Client: What surface does this antibody Fv cover on its target, a DUF4375 domain-containing protein from Flavobacteriaceae?

Target: MERHWKISDTEFEEQFSNNTFKPLWFSHEAHLRLAWIYVTKYGKEIAFDKYSKQLKTFADKYNAEGKYNATVTFASIQIMSHYIENSDAYDFQDFINEFSQLKTNFKEIISKYYSDDIFTSEEAKQHLLQPDLKPFHE

Starting design: VH: EVQLVQSGAEVKKPGSSVKVSCKASGGTSSLFAVSWVRQAPGQGLEWMGAIRGKRGRTNYAQKFQGRVTITADESTSTAYMELSSLRSEDTAVYYCARGEGLRLALLYWGQGTLVTVSS VL: NFMLTQPHSVSESPGKTVTISCTRSSGSIEDTAVQWYQQRPGSAPTTVIYENKYRPSGVPDRFSGSIDSSSNSASLTISGLKTEDEADYYCQSFDRSSKVAIFGGGTKLTVL

Folding the sequences together gives this model.
Amino acid sequence: MERHWKISDTEFEEQFSNNTFKPLWFSHEAHLRLAWIYVTKYGKEIAFDKYSKQLKTFADKYNAEGKYNATVTFASIQIMSHYIENSDAYDFQDFINEFSQLKTNFKEIISKYYSDDIFTSEEAKQHLLQPDLKPFHE
Amino acid sequence: EVQLVQSGAEVKKPGSSVKVSCKASGGTSSLFAVSWVRQAPGQGLEWMGAIRGKRGRTNYAQKFQGRVTITADESTSTAYMELSSLRSEDTAVYYCARGEGLRLALLYWGQGTLVTVSS
Amino acid sequence: NFMLTQPHSVSESPGKTVTISCTRSSGSIEDTAVQWYQQRPGSAPTTVIYENKYRPSGVPDRFSGSIDSSSNSASLTISGLKTEDEADYYCQSFDRSSKVAIFGGGTKLTVL
Repeated sequence: MERHWKISDTEFEEQFSNNTFKPLWFSHEAHLRLAWIYVTKYGKEIAFDKYSKQLKTFADKYNAEGKYNATVTFASIQIMSHYIENSDAYDFQDFINEFSQLKTNFKEIISKYYSDDIFTSEEAKQHLLQPDLKPFHE
Repeated sequence: EVQLVQSGAEVKKPGSSVKVSCKASGGTSSLFAVSWVRQAPGQGLEWMGAIRGKRGRTNYAQKFQGRVTITADESTSTAYMELSSLRSEDTAVYYCARGEGLRLALLYWGQGTLVTVSS
Repeated sequence: NFMLTQPHSVSESPGKTVTISCTRSSGSIEDTAVQWYQQRPGSAPTTVIYENKYRPSGVPDRFSGSIDSSSNSASLTISGLKTEDEADYYCQSFDRSSKVAIFGGGTKLTVL
């Protein structure tokens, strides 16, 4: 079980808000958890704004500004919102167990929407690109 | 900052149905989740069920399964609870409650709706 | 489903501290979050603690919540008691498997 499970959702969100979340704990699953917290609390539009801000702030603090990716950030919120709408789960633990492919196959999921590799594209990092293969709201 | 306003008190006869409304305002979330909790005179709080999400997924306490129907109209931000086959024991104040978005913790409570079941 | 057991009543003097317990009958109290609700006579409930220990905006910091795994219980502690704290208090948690909310039986707090 990953280390981020040692804290509640409220404490998880608070540590990002006050910029104290430990970078070694911020795995892919922890990224999904932050997105889940924001989407389930605020809805996808506000969640995207909050998620983007917090990822930028986190990257800036740890000298990883070049790793921020606007398009992947947008896609993550859209994908998470879609899966949340299709879920009976009441917390993140049950949610991510129901949709474990979000942990193990996230890049494959994104490739259904974007023909280019948005993880390495400099345009995708700098600008929010809309999907060219399939819209998120299907 | 979310406010929940419920429909007014009702007097019903045994065997009939009641439908209570709960209108939310002040929230900005596109997600909607509402729980219904009742309280008989002199008694504690009793959870009846909830509706969550755009798909309108419901969960009901076993005691009310088959008699309670919870619905929502997202276009009006209004949830409804309908209780059928009313008995005198269903005399209670009925509350709606919700958290922020889909979060489970109940943070906002309606003012309550008294339903009196008498012959 | 599990049960949450609370004392039927507690009393304490103004300015003192009271603790209201909430014991879970089966499974771990840590499995799902615990909320606490206050209900003054004739009024709707209000939330004083969510997710074990957090206060909604406007709830004074003399209200605190805690979890004790060894006794499988949650506690609401109110320090510096005031006469306006006289109310019924309910704990509540969730059954993860059945996806239903479970309320404690309630505790009547008298401030003498």

Consultant: It covers three patches of helix and loop: S8 to T10, T40 and K41, and an acidic stretch from E85 to D94 surrounding Y90. Numbering is sequential along each chain. Binder residues carry HC or LC for heavy or light chain, and unmarked residues are the target's. Every structure and outcome here comes from computation, not measurement.

Client: The first trial is HC R57T + LC Y54I. HC R57 touches E85 through D88, and LC Y54 meets S8 and T10. Does this variant outperform the starting design?

Consultant: Yes, it is predicted to bind better, and it becomes the current lead. HC T57 hydrogen-bonds to D88, while HC R55 takes over the salt bridge there. LC I54 rests against T10 and E11, and LC E51 picks up S8. The smaller side chains may let their neighbours settle in, though neither edit can be credited alone.

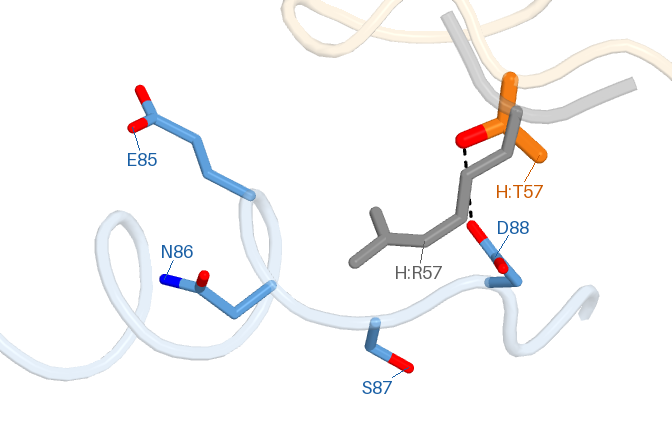
HC R57T beside target E85 to D88, with the old side chain gray, the new one orange and target residues blue. The close-ups each come from a single predicted structure, whose polar contacts are dashed; the text counts only contacts that most of the models share.

Client: HC R52 bonds to the A89 backbone and leans on Y90, and LC R96 pairs with D91 and D94. Is binding worse or better with HC R52K + LC R96K?

Consultant: Far worse, by prediction. HC K52 bonds to the D88 and A89 backbones but leaves Y90. LC K96 keeps both salt bridges but fits less closely against D94. Charge alone apparently cannot replace arginine's broad, flat tip at one or both sites.

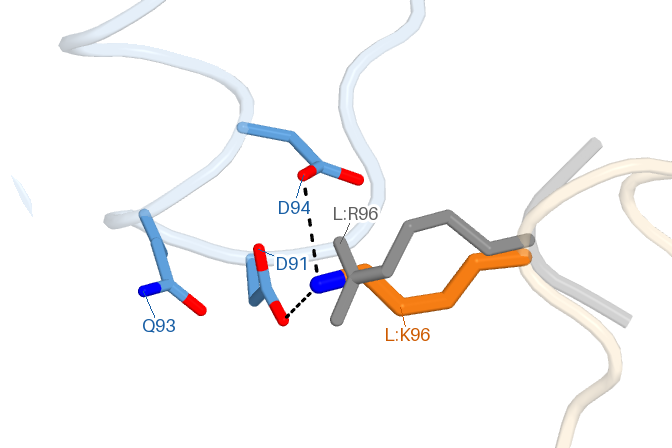
LC R96K with target D91, Q93 and D94.

Client: HC R52N + LC E51I changes that same arginine by A89 and Y90, plus a glutamate hydrogen-bonded to S8 and T10. Does it weaken or strengthen binding?

Consultant: It greatly weakens predicted binding. The model cannot place this variant reliably, so contacts offer no explanation. Chemically, asparagine has less reach, and isoleucine's side chain cannot hydrogen-bond.

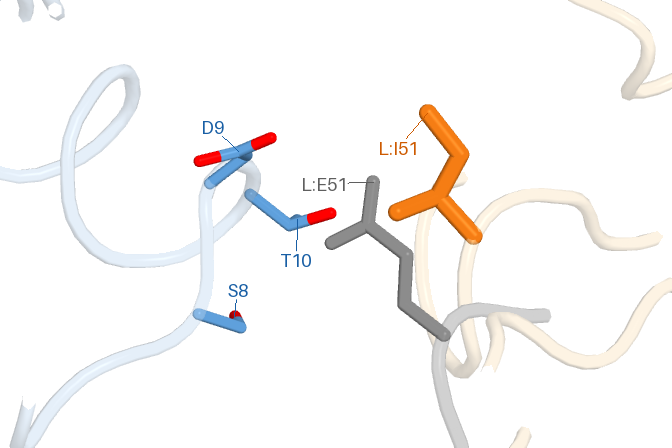
LC E51I with target S8, D9 and T10.

Client: In the current lead, HC R103 bonds to T40 and the I37 backbone, while LC R96 holds D91 and D94. Would HC R103K + LC R96Y likely compromise the binder's hold?

Consultant: Yes, the expected loss is large. HC K103 pairs with D9, and LC Y96 hydrogen-bonds to D91 but forms no salt bridge. Removing a positive charge beside two aspartates plausibly hurts, even though LC K99 now reaches D94.

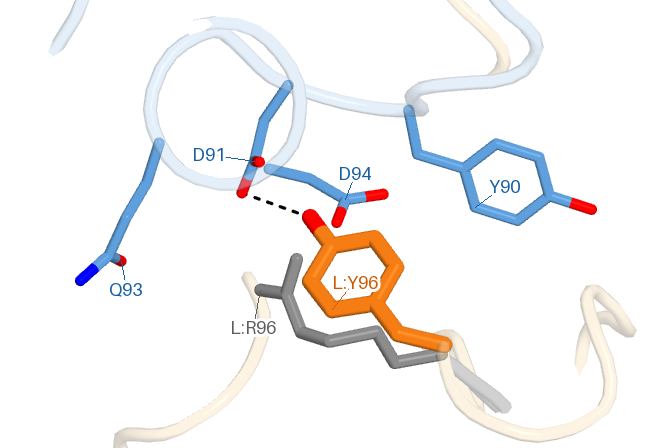
LC R96Y with target Y90, D91, Q93 and D94.

Client: HC R103M + LC R96K replaces the same arginines, with the same partners. Does it outperform the current lead?

Consultant: No, it is predicted to underperform. HC M103 lies against K41 without the old hydrogen bonds, and LC K96 again keeps its salt bridges but loses the close fit to D94. Since LC R96K fares worse alongside HC R52K, that edit appears costlier than HC R103M.

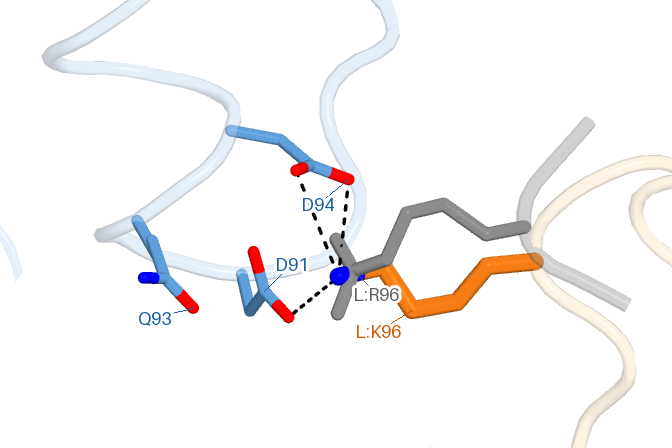
LC R96K near target D91, Q93 and D94.

Client: HC F32 sits against Y42 and G43, and HC L104 against Y90. Is binding worse or better with HC F32R + HC L104P?

Consultant: Neither; predicted binding is about unchanged, so the current lead stays. HC R32 only grazes the target, while HC P104 keeps Y90. New salt bridges, from HC E100 to K41 and HC R103 to D9, may offset the lost aromatic contact.

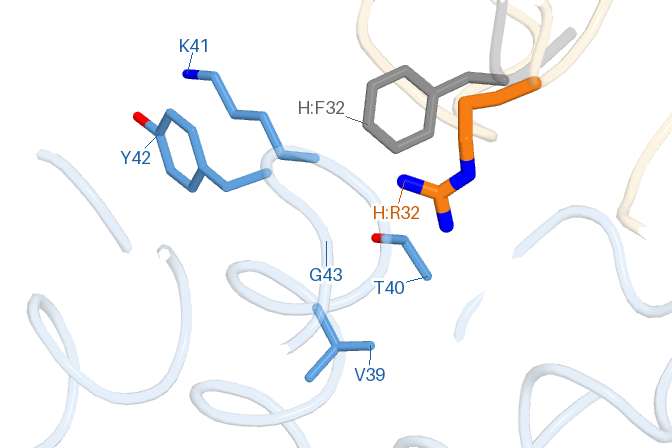
HC F32R with target V39 to G43.

Client: HC R55 touches the E85 backbone and N86 and pairs with D88, and LC E51 bonds to S8 and T10. Does HC R55K + LC E51D weaken or strengthen binding?

Consultant: It weakens modelled binding sharply. HC K55 retains only N86, and LC D51 only a hydrogen bond to T10. Both charges are preserved, so reach and hydrogen-bond geometry probably matter, though the two effects cannot be separated.

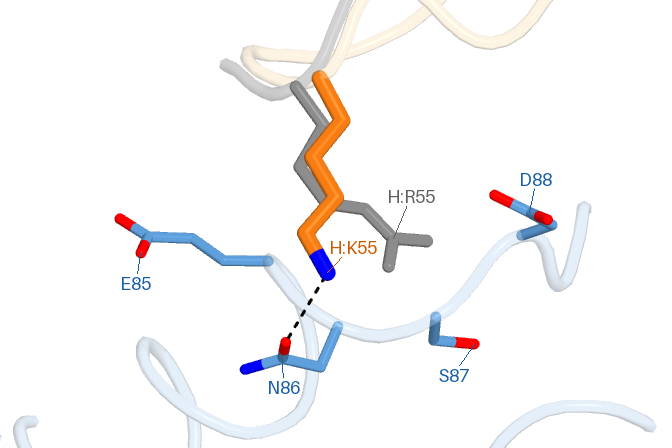
HC R55K with target E85 to D88.

Client: HC N59 hydrogen-bonds to Y90, which HC L104 also touches. Would HC N59F + HC L104I compromise the hold?

Consultant: Unlikely; the predicted hold stays about the same, and neither edit is kept. HC I104 still meets Y90, HC F59 lies against D88, and HC R52 loses A89 and Y90. Added contacts from HC R55 and HC R103 may compensate.

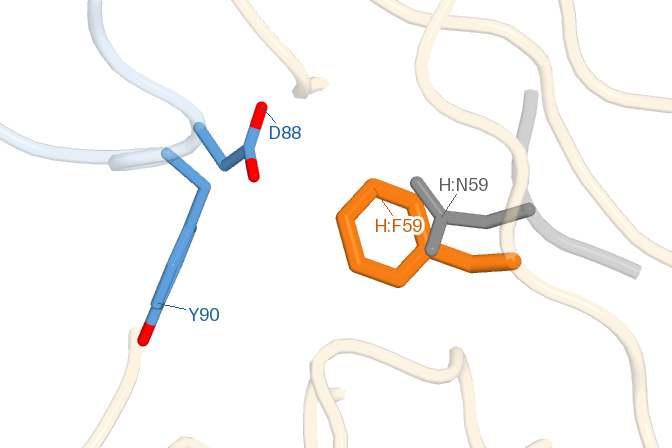
HC N59F with target D88 and Y90.

Client: HC L104 rests on Y90, and the framework residue LC Y50 just brushes T10. Does HC L104P + LC Y50F outperform the current lead?

Consultant: Yes, it is predicted to bind better, and both edits carry forward. Each new residue touches what the old one did, while HC R103 trades the I37 backbone for a salt bridge with D9. Proline may steady the loop, but the same trade brings no net gain alongside HC F32R, so the contacts leave this improvement largely unexplained.

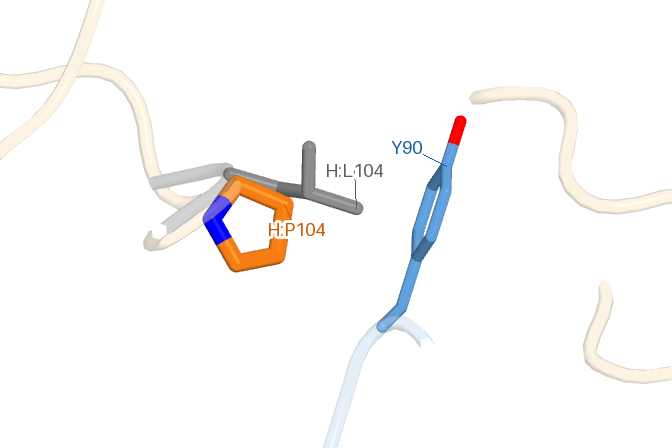
HC L104P with target Y90.

Client: HC S29 skims K41, and HC L31 lies against T40 and G43. Is binding worse or better with HC S29F + HC L31V?

Consultant: Neither, in the prediction, and the current lead stands. HC F29 finds no lasting partner, and HC V31 makes only glancing contact. This edge of the interface seems to contribute little.

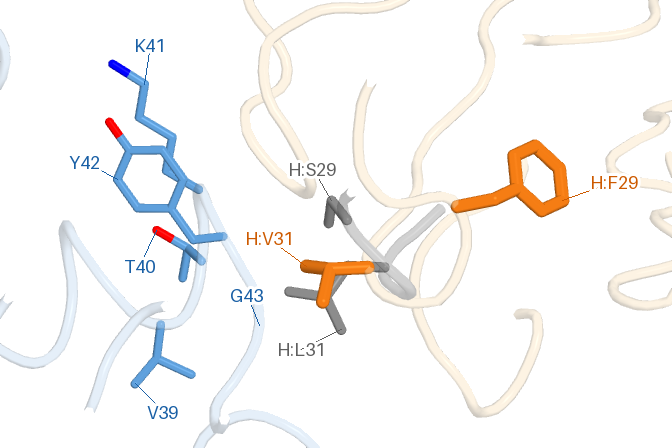
HC S29F + HC L31V with target V39 to G43.

Client: HC R52 meets A89 and Y90, and HC R103 now pairs with D9 and lies along W36 and T40. Does HC R52L + HC R103Q weaken or strengthen binding?

Consultant: It weakens computed binding. HC L52 touches D88 and Y90 but cannot bond to the A89 backbone. HC Q103 bonds to T40 and touches K41, giving up D9. Either lost polar contact could contribute.

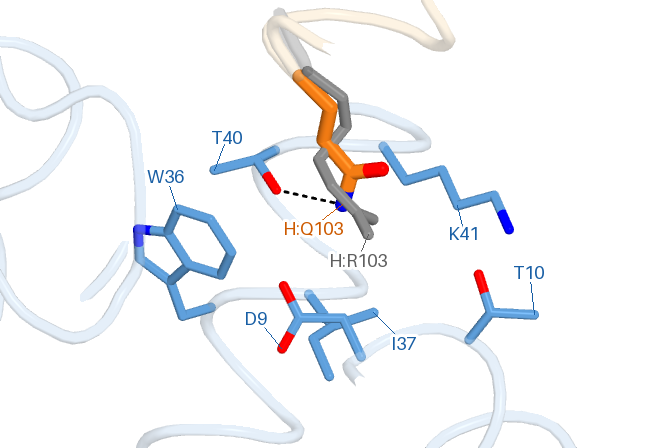
HC R103Q with target D9, W36, T40 and K41.

Client: HC L31 covers T40 and G43, and HC E100 leans on K41. Would HC L31D + HC E100P compromise the hold?

Consultant: Probably not; the modelled hold is similar, and the edits are not adopted. HC D31 only brushes E85, while HC P100 still meets K41. That contact apparently does not require a negative charge.

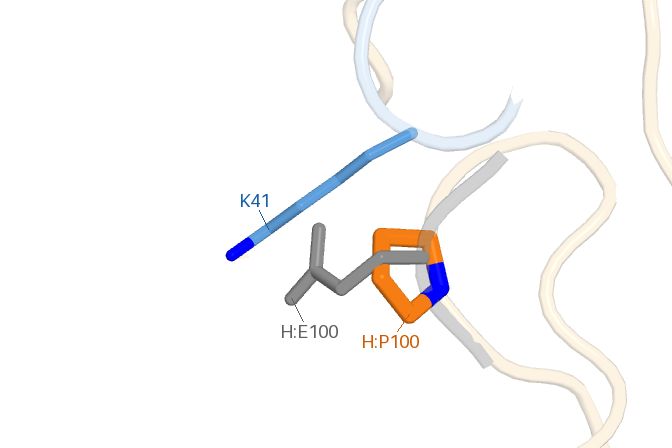
HC E100P with target K41.

Client: HC L31T + LC K99M changes that leucine by T40 and G43, plus a lysine touching Y90 and bonded to the D88 backbone. Does it outperform the current lead?

Consultant: No, they are predicted to perform alike, so nothing carries forward. HC T31 has no stable contact. LC M99 loses the D88 bond but lies along D88 to Y90 and keeps its own backbone bond to Y90. A long neutral side chain seems sufficient there.

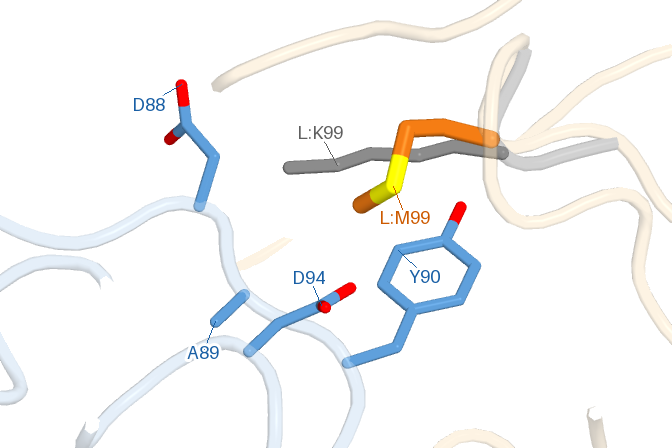
LC K99M with target D88, A89, Y90 and D94.

Client: HC T28 has no lasting partner, whereas HC L31 has T40 and G43. Is binding worse or better with HC T28F + HC L31T?

Consultant: Neither; expected binding is about level, and the current lead remains. HC F28 reaches Y42 and I46, while HC T31 again disengages. Extra hydrophobic contact at this rim appears to buy little.

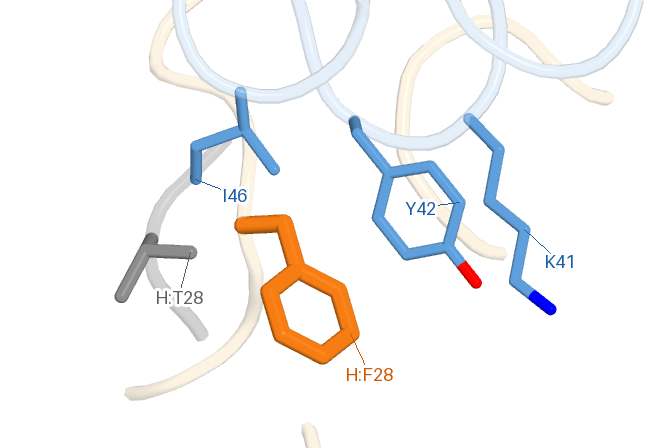
HC T28F with target K41, Y42 and I46.

Client: HC R103 engages D9, W36 and T40, and LC K53 forms a salt bridge with E11. Does HC R103H + LC K53N weaken or strengthen binding?

Consultant: Neither; it is predicted to hold steady, and the edits are dropped. HC H103 scarcely reaches T40, and LC N53 only skims E11. Both salt bridges therefore look dispensable, which suggests that the earlier losses involving HC R103 owe more to the accompanying edits.

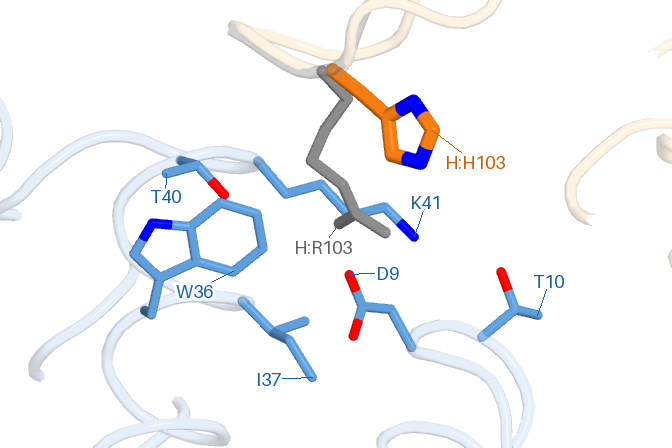
HC R103H with target D9, W36, T40 and K41.

Client: With HC L31 on T40 and G43, and LC K53 paired with E11, would HC L31I + LC K53Q compromise the hold?

Consultant: Unlikely; the computed hold is much the same, leaving the current lead in place. HC I31 grazes T40, and LC Q53 hydrogen-bonds to E11. Again, a charge facing E11 seems optional.

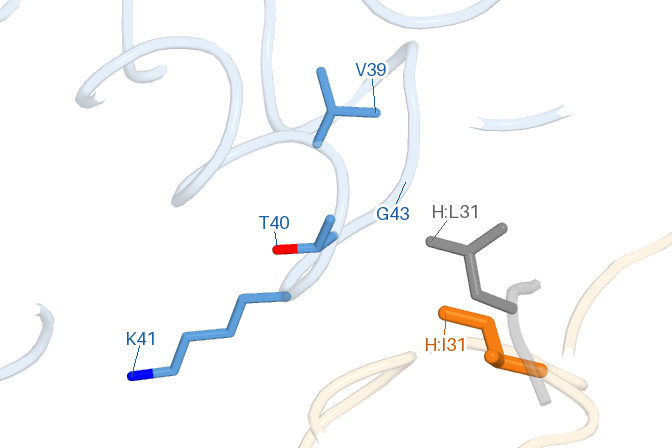
HC L31I with target V39, T40, K41 and G43.

Client: Which design is best overall?

Consultant: The one carrying HC R57T + HC L104P + LC Y50F + LC Y54I. It is predicted to bind far better than the start, with a confidently modelled interface.

Final design: VH: EVQLVQSGAEVKKPGSSVKVSCKASGGTSSLFAVSWVRQAPGQGLEWMGAIRGKRGTTNYAQKFQGRVTITADESTSTAYMELSSLRSEDTAVYYCARGEGLRPALLYWGQGTLVTVSS VL: NFMLTQPHSVSESPGKTVTISCTRSSGSIEDTAVQWYQQRPGSAPTTVIFENKIRPSGVPDRFSGSIDSSSNSASLTISGLKTEDEADYYCQSFDRSSKVAIFGGGTKLTVL

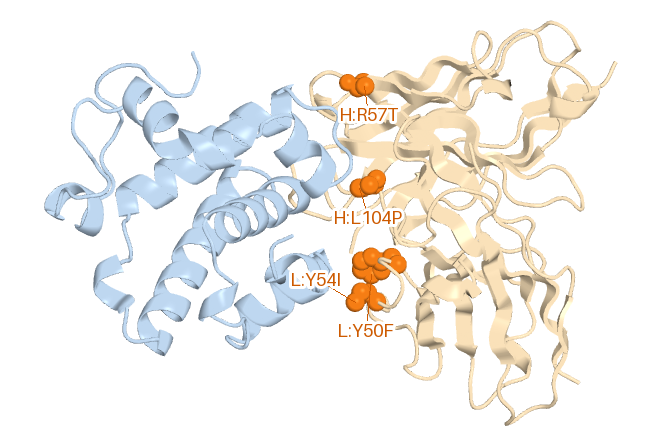
The final complex, with the target pale blue, the binder pale orange and side chains that differ from the start as orange spheres.

Client: What does this target want from a binder?

Consultant: The predictions favor arginines along the acidic stretch: HC R52 at A89 and Y90, HC R55 at N86 and D88, and LC R96 at D91 and D94. They also favor LC E51, long enough to bond to both S8 and T10. Every trial replacing one of these loses ground, although paired edits leave their individual importance inferred.

Around them, the favored design puts small, polar HC T57 at D88, hydrophobic LC I54 at T10 and E11, and nonpolar HC P104 at Y90, with LC F50 near T10. HC positions 28 to 32, HC E100, LC K53 and LC K99 tolerate the edits tried without a clear gain. The predictions argue against shortening or neutralizing the three arginines and the glutamate, even through seemingly conservative swaps to lysine or aspartate.